Substitutions in a minibinder designed against a Trifolium pratense F-box/FBD/LRR-repeat protein

Target sequence: MTLFADIISPSHLISLKYLKLRYVNLDERAELLYIVSVLKSASNLVELVIESNDINGEQEPDQLEELECNSCCFSKLQTVNIRVGTTDFKHAMSLIRLILANSSSLQTLAFRVDFCHEKLDPAVMLSISRKLLLMERASQRARIEFTHRE

Starting design, an 89-residue minibinder: MEEVLEDLKAIAKGLLQILQNKKRPMSVFLYFGEYGFALHVEYKDGEVEFLVYDEKGNSRRFEVSAEETLEEAFRKIEENLEKFMELVR

The two are predicted to dock like this:
């Protein structure tokens, strides 16, 4: 599968400072890779907001893949907000891991999970919190917040 | 302004490629320093509909067909975004 970066030869998104994506499905590999491609091109991005569809996981039965981004450097990224509405956190957590490892100026990463039709299991909440705490960070002073909506 | 236009083109073309077979919208909000834009993209009945607008109320709506080649669809995206940016100046 050819990703958009291979077909589109975009200039660097040098002027882009703020990016918000709504109605994203992070369980769709193509959408997740598109986000990574944009982040890689937007070297001056300061703020990222991702709001996934909080009701509909159109989950593909894909194998779990780790995100890799050679030469990723989100040196000016300060604020990230990610809101998901599914119970499958693997792809969102993979994106978070990539961001935390490559964002040396990060001040805040907020991860919010909205479960409009299912109550979040406290064991899952604890697991997510523990995984977030263990992730490698390029910014030691970054504040990581995990919240949920019942 | 020429860089902003090229960035909008690149983002819109990417949105086309990920949404052409999905019956749901996607919205992107972008700030380039002083300039804020929104792209709303939705697949409807064999067409991908784009709505682009700024903070001042300028807007442009256009469609590309799912039956077009990517080259034809990309050209339509570029032309419509160029015309939109003429409104913004």
């Amino acid at each position: 599968m050819t990703l958009f970066a291979d077909i589109i030869s975009p200039s660097h998104l040098i002027s882009l400072k703020y990016l918000k994506l709504r109605y994203v499905n992070l369980d769709e590999r193509a959408e997740l890779l598109y986000i990574v491609s944009v982040l890689k091109s937007a070297s001056n991005l300061v703020e990222l907001v991702i709001e996934s569809n909080d009701i509909n996981g159109e989950q593909e039965p894909d194998q779990l893949e780790e995100l890799e981004c050679n030469s990723c450097c989100f040196s000016k990224l300060q604020t990230v907000n990610i809101r998901v509405g599914t119970t499958d956190f693997k792809h969102a957590m993979s994106l978070i891991r990539l961001i935390l490892a490559n964002s040396s100026s990060l001040q805040t990463l907020a991860f919010r999970v909205d479960f409009c039709h299912e109550k979040l299991d406290p064991a899952v909440m604890l697991s997510i919190s523990r995984k977030l705490l263990l992730m490698e960070r390029a910014s030691q002073r970054a504040r990581i917040e995990f919240t949920h909506r019942e | 302004m020429e860089e902003v236009l090229e960035d909008l083109k690149a983002i819109a073309k990417g949105l086309l490629q990920i949404l052409q077979n999905k019956k749901r919208p996607m919205s992107v909000f972008l700030y380039f320093g002083e300039y804020g834009f929104a792209l709303h993209v939705e697949y409807k009945d064999g067409e991908v509909e784009f709505l682009v607008y700024d903070e001042k109320g300028n807007s442009r709506r256009f469609e590309v067909s799912a039956e077009e080649t990517l080259e034809e669809a990309f050209r339509k995206i570029e032309e419509n975004l160029e015309k939109f940016m003429e409104l913004v100046r």

The site comprised a target strand from Lys17 to Arg22, its flanking loops, and a helix bearing Glu31 and Tyr34. The binder's first strand paired with the target strand, while its first helix lay against target Ile8, Pro10, Leu13 and Tyr34. All structures and binding effects described here were inferred by computation, not observed. The starting sequence served as the initial working design, and each trial was built on, and compared with, the working design. Residues belong to the binder unless marked as the target's.

The first trial changed Asp7 to Ser, Leu15 to Ala and Arg24 to Gln, and was predicted to be neutral. Ser7 traded contact with target Leu13 for a hydrogen bond to the backbone of target His12, and Ala15 scarcely reached target Tyr34. The uncharged Gln24 lost the salt bridge to target Glu31, which appeared dispensable in this combination.

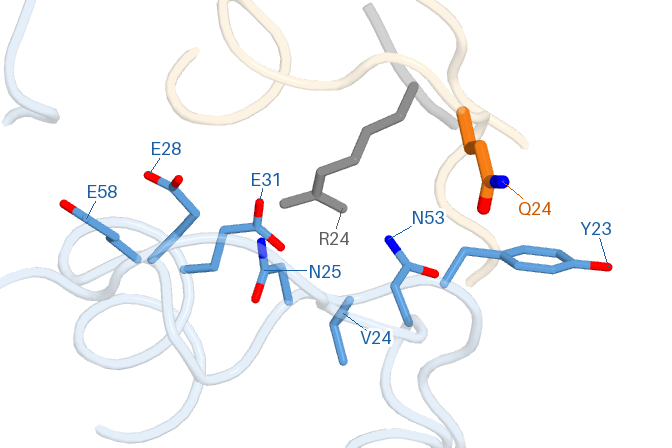
Arg24 to Gln near target Tyr23, Glu31 and Asn53, with the old side chain in gray, the new one in orange and target residues in blue. Throughout, dashed lines are the polar contacts of just the one model drawn; the discussion ignores those that don't recur across predictions.

Arg24 to Ser with Leu30 to Arg was predicted to be strongly deleterious. No reliable binding arrangement emerged, so new contacts could not be assigned. Leu30, in the binder's pairing strand, had rested against target Leu16, and a long, charged side chain plausibly suited that nonpolar setting poorly.

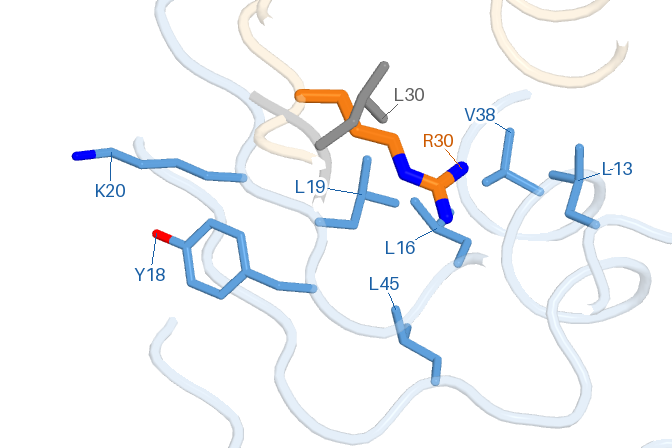
Leu30 to Arg, overlaid on the earlier design's pose, near target Leu13, Leu16 and Leu19.

Changing Lys22 to Tyr and Pro25 to Val left predicted binding about the same. Lys22, on the first helix, had formed salt bridges with target Glu28 and Glu31. The tyrosine instead hydrogen-bonded to target Glu28 and touched target Ala30, perhaps compensating. In the adjoining loop, Val25 met target Tyr23 as the proline had.

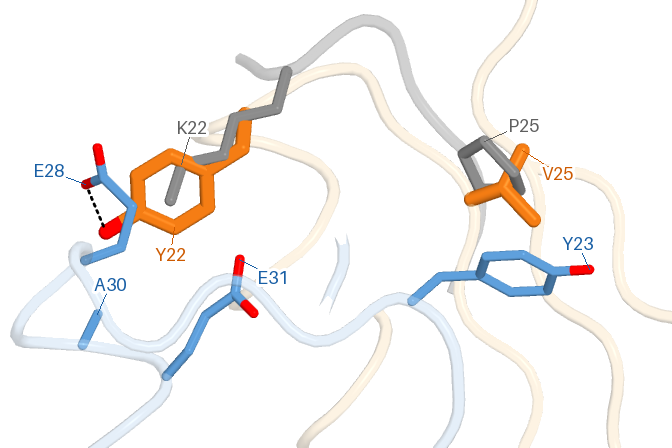
Lys22 to Tyr and Pro25 to Val, with target Tyr23, Glu28, Ala30 and Glu31.

With Met26 to Leu and Leu30 to Lys, predicted binding was much weaker. The complex could not be modelled with confidence. Met26 had contacted target Val24, and its replacement may have contributed, but the feature shared with the second trial was a positive charge introduced beside target Leu16.

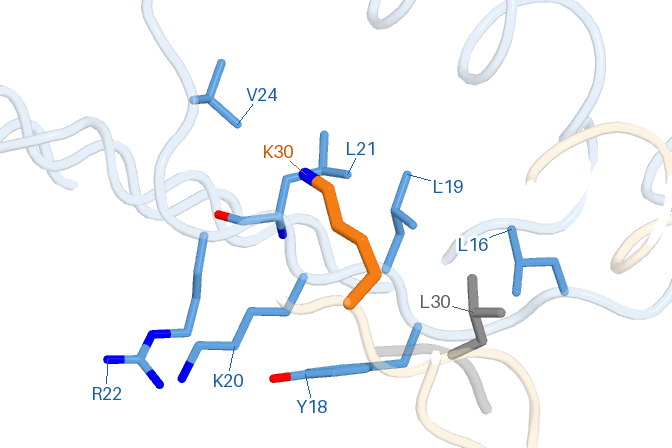
Leu30 to Lys, overlaid on the earlier design's pose, near target Leu16, Leu19 and Leu21.

The pairing of Lys22 to Arg with Tyr31 to Leu was predicted to be neutral. Arg22 kept the salt bridge to target Glu31 and bonded to the backbone of target Tyr23. Leu31 preserved both the main-chain hydrogen bonds to target Lys17 and Tyr18 and the packing against the latter, suggesting that an aromatic ring was unnecessary here.

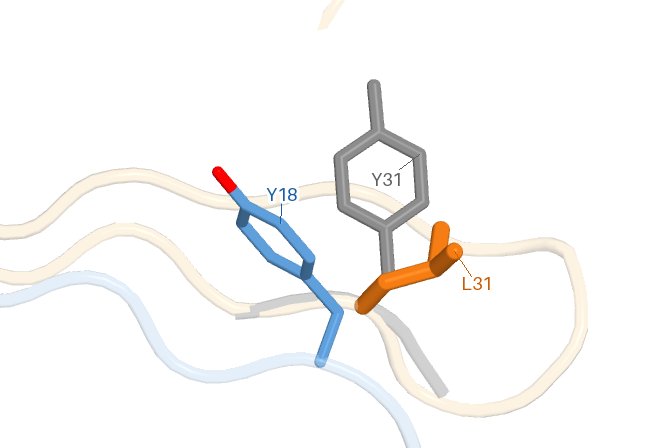
Tyr31 to Leu beside target Tyr18.

Leu15 to Tyr together with Val28 to Gln came out far behind in the prediction. Tyr15 still lay against target Tyr34, but Gln28 largely lost the contact that valine had made with target Leu21. A polar amide may have been a poor partner for that leucine, although the added bulk at position 15 could also have mattered.

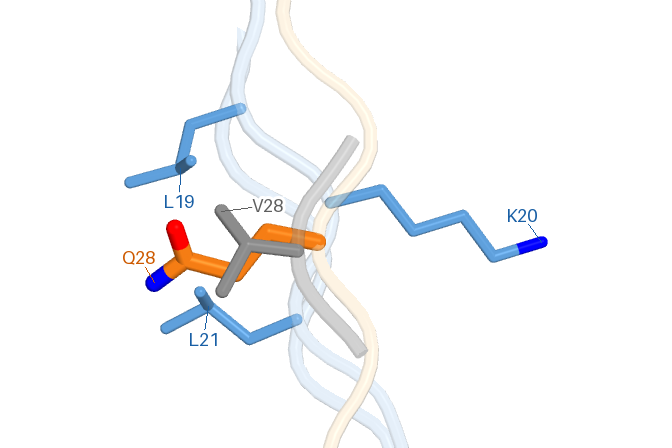
Val28 to Gln, with target Leu19, Lys20 and Leu21.

The next trial, Gly14 to His and Leu30 to Tyr, was computed to be highly unfavorable. Both side chains gained contacts: His14 reached target Ile7 and Ile8, while Tyr30 added target Leu19 and a hydrogen bond to target Tyr34. However, the helix lost interactions of Glu3, Ile11 and Ile18 with target Ser15, Tyr34 and Glu31, respectively. The rings may have crowded the interface.

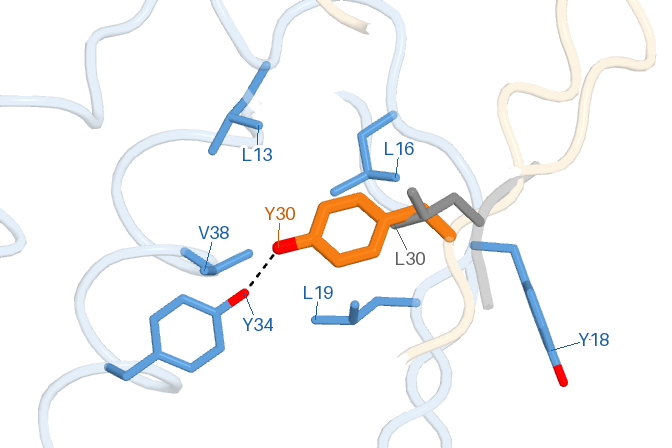
Leu30 to Tyr among target Leu16, Leu19 and Tyr34.

Combining Ile11 to Arg, Pro25 to Ile and Phe29 to Ile was predicted to weaken binding greatly. The model gave no dependable placement of the binder. Ile11 had sat against target Leu13, and Phe29 along target Lys20 and Arg22. A charge at the hydrophobic helix position was a plausible cause, though it was not tested alone.

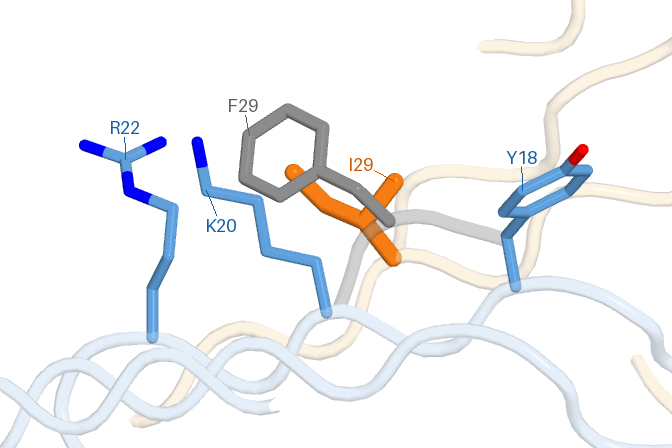
Phe29 to Ile, with target Tyr18, Lys20 and Arg22.

A variant carrying Ile11 to Thr, Met26 to Trp and Phe32 to Trp also fell far behind in the prediction. Trp26 gained contact with target Tyr23 and a hydrogen bond to target Glu31, and Trp32 stayed against target Ser15 and Leu16. The smaller, more polar Thr11 only grazed target Leu13, a loss that may have outweighed those gains.

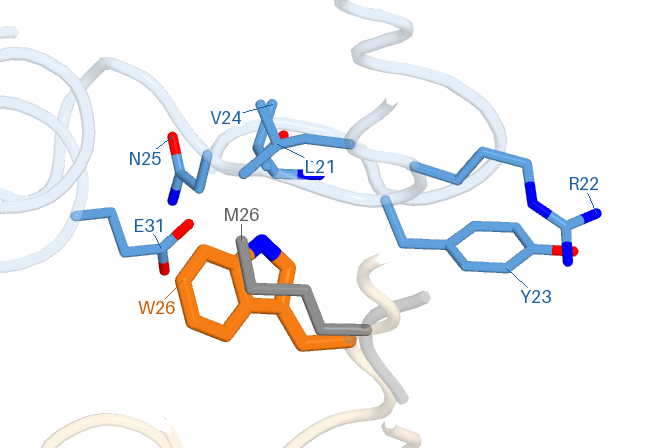
Met26 to Trp near target Tyr23, Val24 and Glu31.

Asp7 to Thr, Phe29 to Glu and Phe74 to Val were together predicted to be neutral. Thr7 hydrogen-bonded to target His12. Glu29 kept the backbone pairing with target Lys20, while its side chain met target Tyr18. Val74, on the second helix, lost contact with target Ile8. Neither phenylalanine seemed essential.

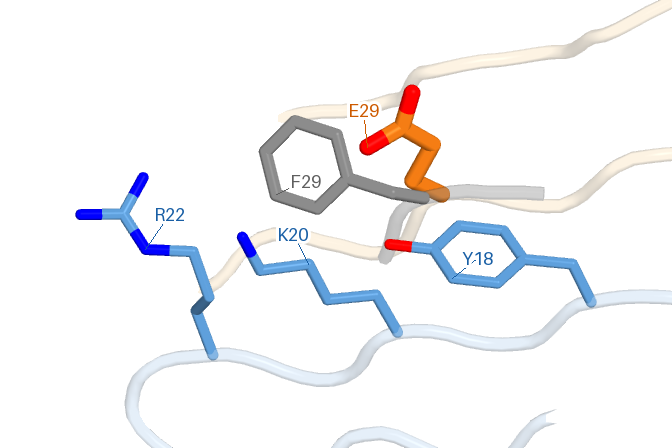
Phe29 to Glu, with target Tyr18, Lys20 and Arg22.

Predicted binding was far weaker after Ile11 to Met, Gly33 to Glu and Phe74 to Tyr. Met11 retained target Leu13 and reached target Val38, but lost the backbone hydrogen bond to target Tyr34. Glu33, in the loop after the pairing strand, leaned on target Tyr18, and Tyr74 made no consistent target contact. These changes did not clearly explain so large a drop.

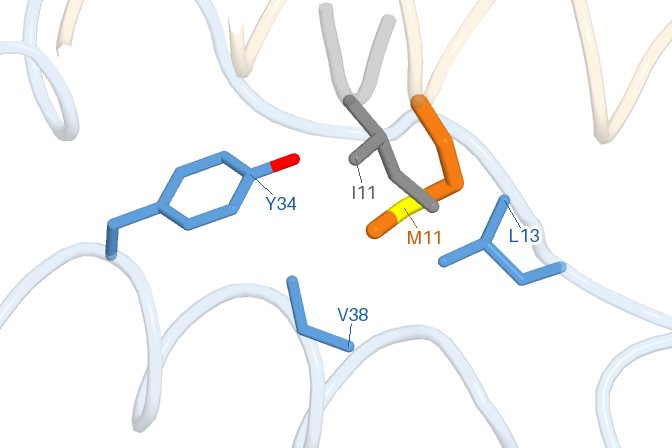
Ile11 to Met among target Leu13, Tyr34 and Val38.

Ser27 to Ile with Gly33 to Gln was computed to be unfavorable. Ile27 reproduced the serine's backbone pairing with target Arg22 and contact with target Tyr23, and Gln33, like the glycine, only brushed the target. Nearby, Tyr31 lost its main-chain bond to target Lys17. Replacing the flexible glycine may have strained that end of the strand.

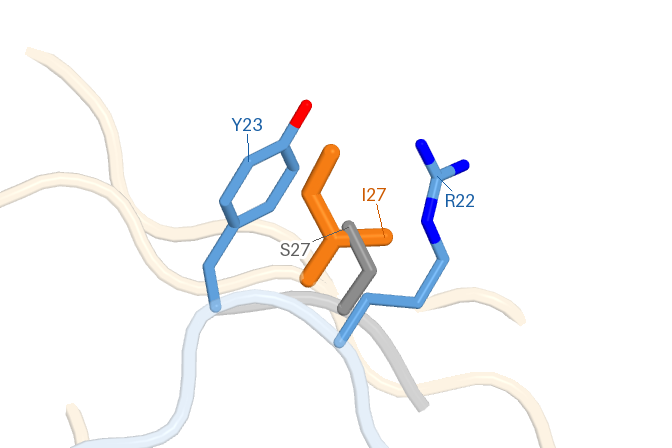
Ser27 to Ile beside target Arg22 and Tyr23.

The combination of Ile11 to Phe, Lys22 to Arg and Phe29 to Asp was predicted to be deleterious. Phe11 extended from target Leu13 to target Leu19 and Val38, Arg22 behaved as before, and Asp29 kept only the backbone pairing with target Lys20. Every trial that replaced Ile11 had now fared worse, hinting that its shape mattered as well as its hydrophobicity.

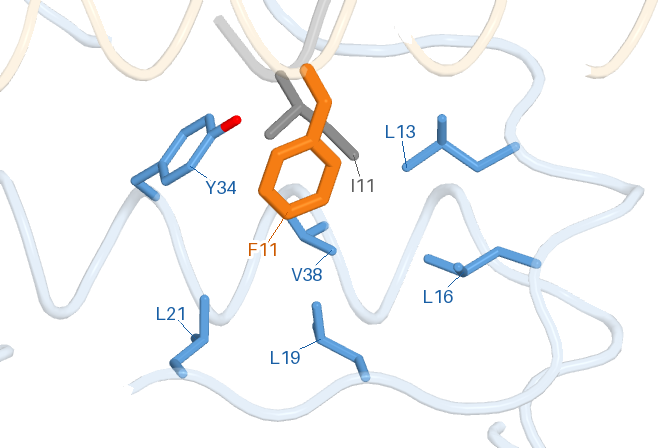
Ile11 to Phe among target Leu13, Leu19, Tyr34 and Val38.

Met26 to His, Ser27 to Trp and Phe32 to Val produced no appreciable change in predicted binding. His26 and Trp27 made little target contact, the backbone pairing with target Arg22 lapsed, and Val32 kept target Ser15 but not Leu16. New hydrogen bonds from Asp7 to target Ile14 and Ser15 may have offset these losses.

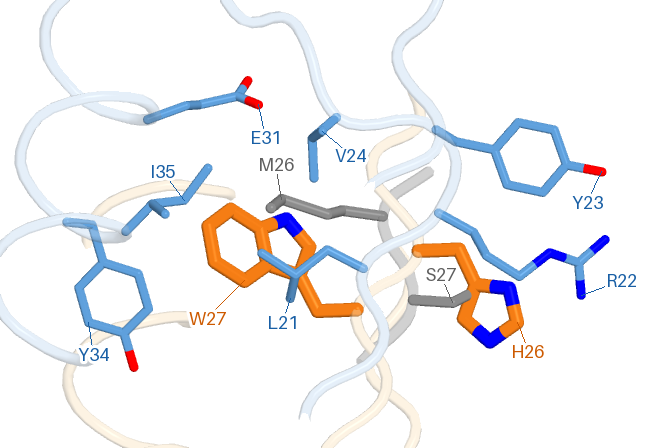
Ser27 to Trp and Met26 to His near target Arg22, Tyr23 and Val24.

Gln17 to Ala with Phe29 to Asp was predicted to be neutral. On the helix, Ala17 touched target Ile7, whereas the glutamine had touched target Phe4. Asp29 kept the backbone pairing and lay against target Lys20, without forming a salt bridge. Its tolerance here suggested that it had not caused the earlier decline alongside Phe11.

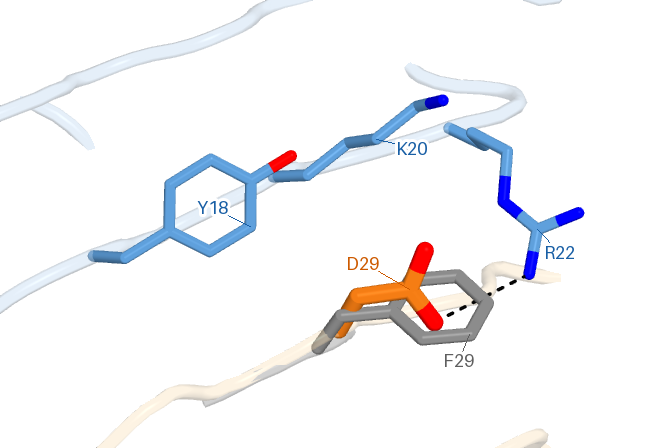
Phe29 to Asp, with target Tyr18, Lys20 and Arg22.

The set of Arg24 to Lys, Ser27 to Trp and Gly33 to Leu came out behind in the prediction. The binder shifted on the target. Lys24 lacked the salt bridge to target Glu31, Trp27 exchanged backbone pairing for contact with target Leu21 and Tyr34, and Leu33 met target Ser15. Because Trp27 had been tolerated earlier, the loss of Gly33 was again a candidate cause.

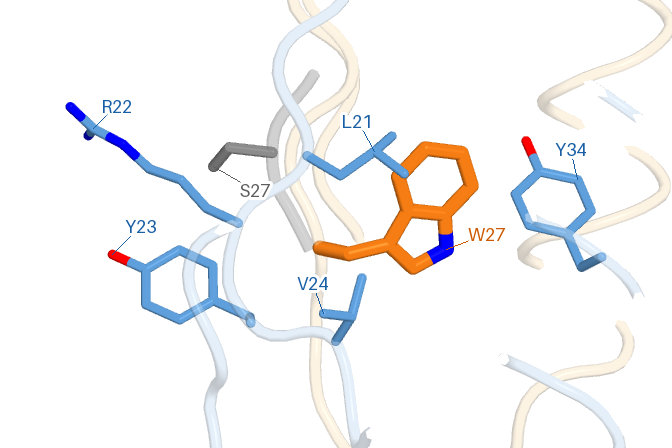
Ser27 to Trp near target Leu21, Arg22 and Tyr34.

After Glu3 to Ala and Phe29 to Met, predicted binding was essentially unchanged. Ala3 gave up the hydrogen bond to target Ser15 at no evident cost. Met29 contacted target Tyr18 and maintained the pairing with target Lys20, a main-chain interaction that needs no particular side chain.

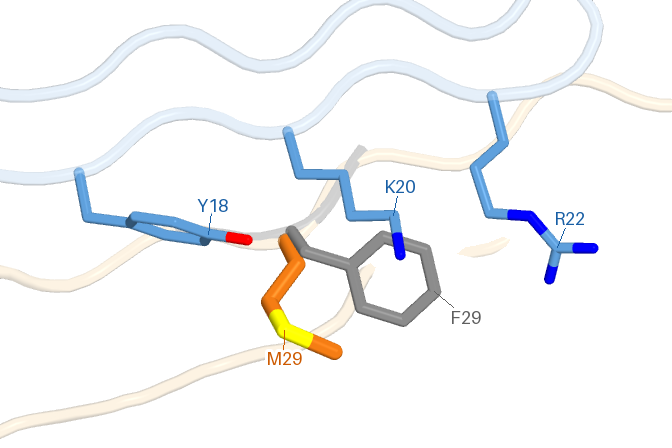
Phe29 to Met, with target Tyr18, Lys20 and Arg22.

Ser27 to Ile, Phe29 to Asp and Tyr31 to Lys were jointly predicted to strengthen binding. All three kept their backbone pairing. Ile27 added side-chain contact with target Arg22, Asp29 now formed a salt bridge with that arginine, and Lys31 lay along target Tyr18 as the tyrosine had. Neither Ile27 nor Asp29 had appeared in a favorable variant before, so the gain may have depended on the combination. This variant became the working design, carrying all three substitutions forward.

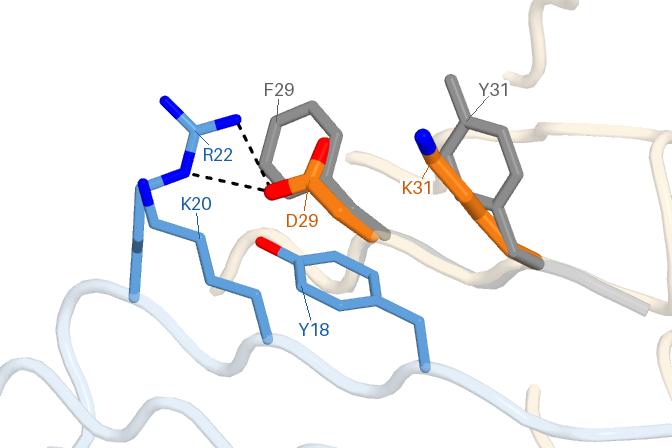
Tyr31 to Lys and Phe29 to Asp, with target Tyr18, Lys20 and Arg22.

On that background, Gly14 to Ser with Leu30 to Ala was predicted to be beneficial. Where glycine had made little contact, Ser14 touched target Pro10 and hydrogen-bonded to target Tyr34. Ala30 only skimmed target Leu16, while Asp7 gained hydrogen bonds to the backbone of target Ile14 and Ser15. Small residues may have let the binder settle where histidine and tyrosine had not, although their separate contributions were unresolved. Both substitutions were retained.

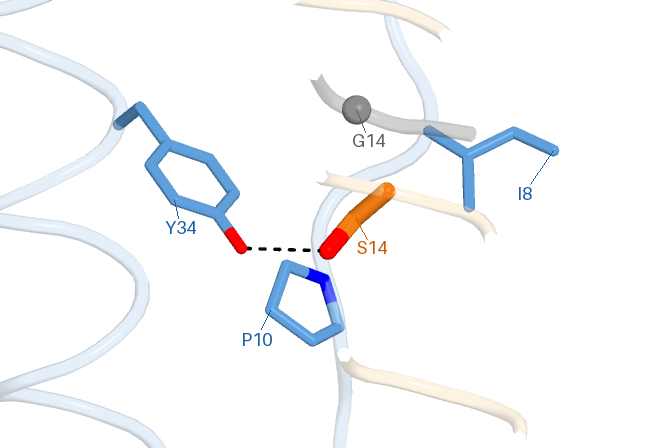
Gly14 to Ser, with target Ile8, Pro10 and Tyr34.

The best design overall therefore carried Ser14, Ile27, Asp29, Ala30 and Lys31. Its interface was modelled with confidence, and its predicted binding was far stronger than that of the starting design.

Final sequence: MEEVLEDLKAIAKSLLQILQNKKRPMIVDAKFGEYGFALHVEYKDGEVEFLVYDEKGNSRRFEVSAEETLEEAFRKIEENLEKFMELVR

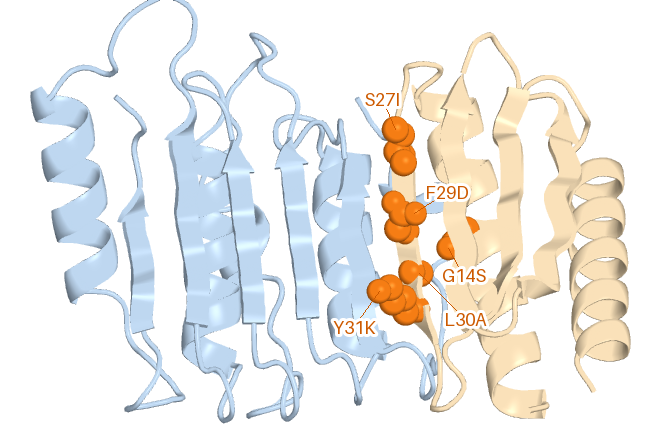
The final complex, with the target in pale blue, the binder in pale orange and side chains differing from the start as orange spheres.

Taken together, the predictions favored a binder strand paired along target Lys17 to Arg22 through the backbone of positions 27, 29 and 31. The preferred side chains there were isoleucine against target Arg22 and Tyr23, aspartate opposite that arginine, and lysine along target Tyr18. Between them, the predictions favored small nonpolar residues, with Val28 against target Leu21 and alanine at position 30. On the helix, they favored Ile11 against target Leu13 and a small hydrogen-bonding residue at position 14 facing target Tyr34, supported by Asp7 near target Ser15 and Ile18 against target Tyr34.

Variants with charged or bulky residues at position 30, histidine at 14, glutamine at 28, or any tested replacement of Ile11 or Gly33 were disfavored, whereas positions 3, 7, 22 and 74 accepted some change. Because substitutions were always made in groups, these preferences remained inferences, but additional contacts alone did not ensure stronger predicted binding.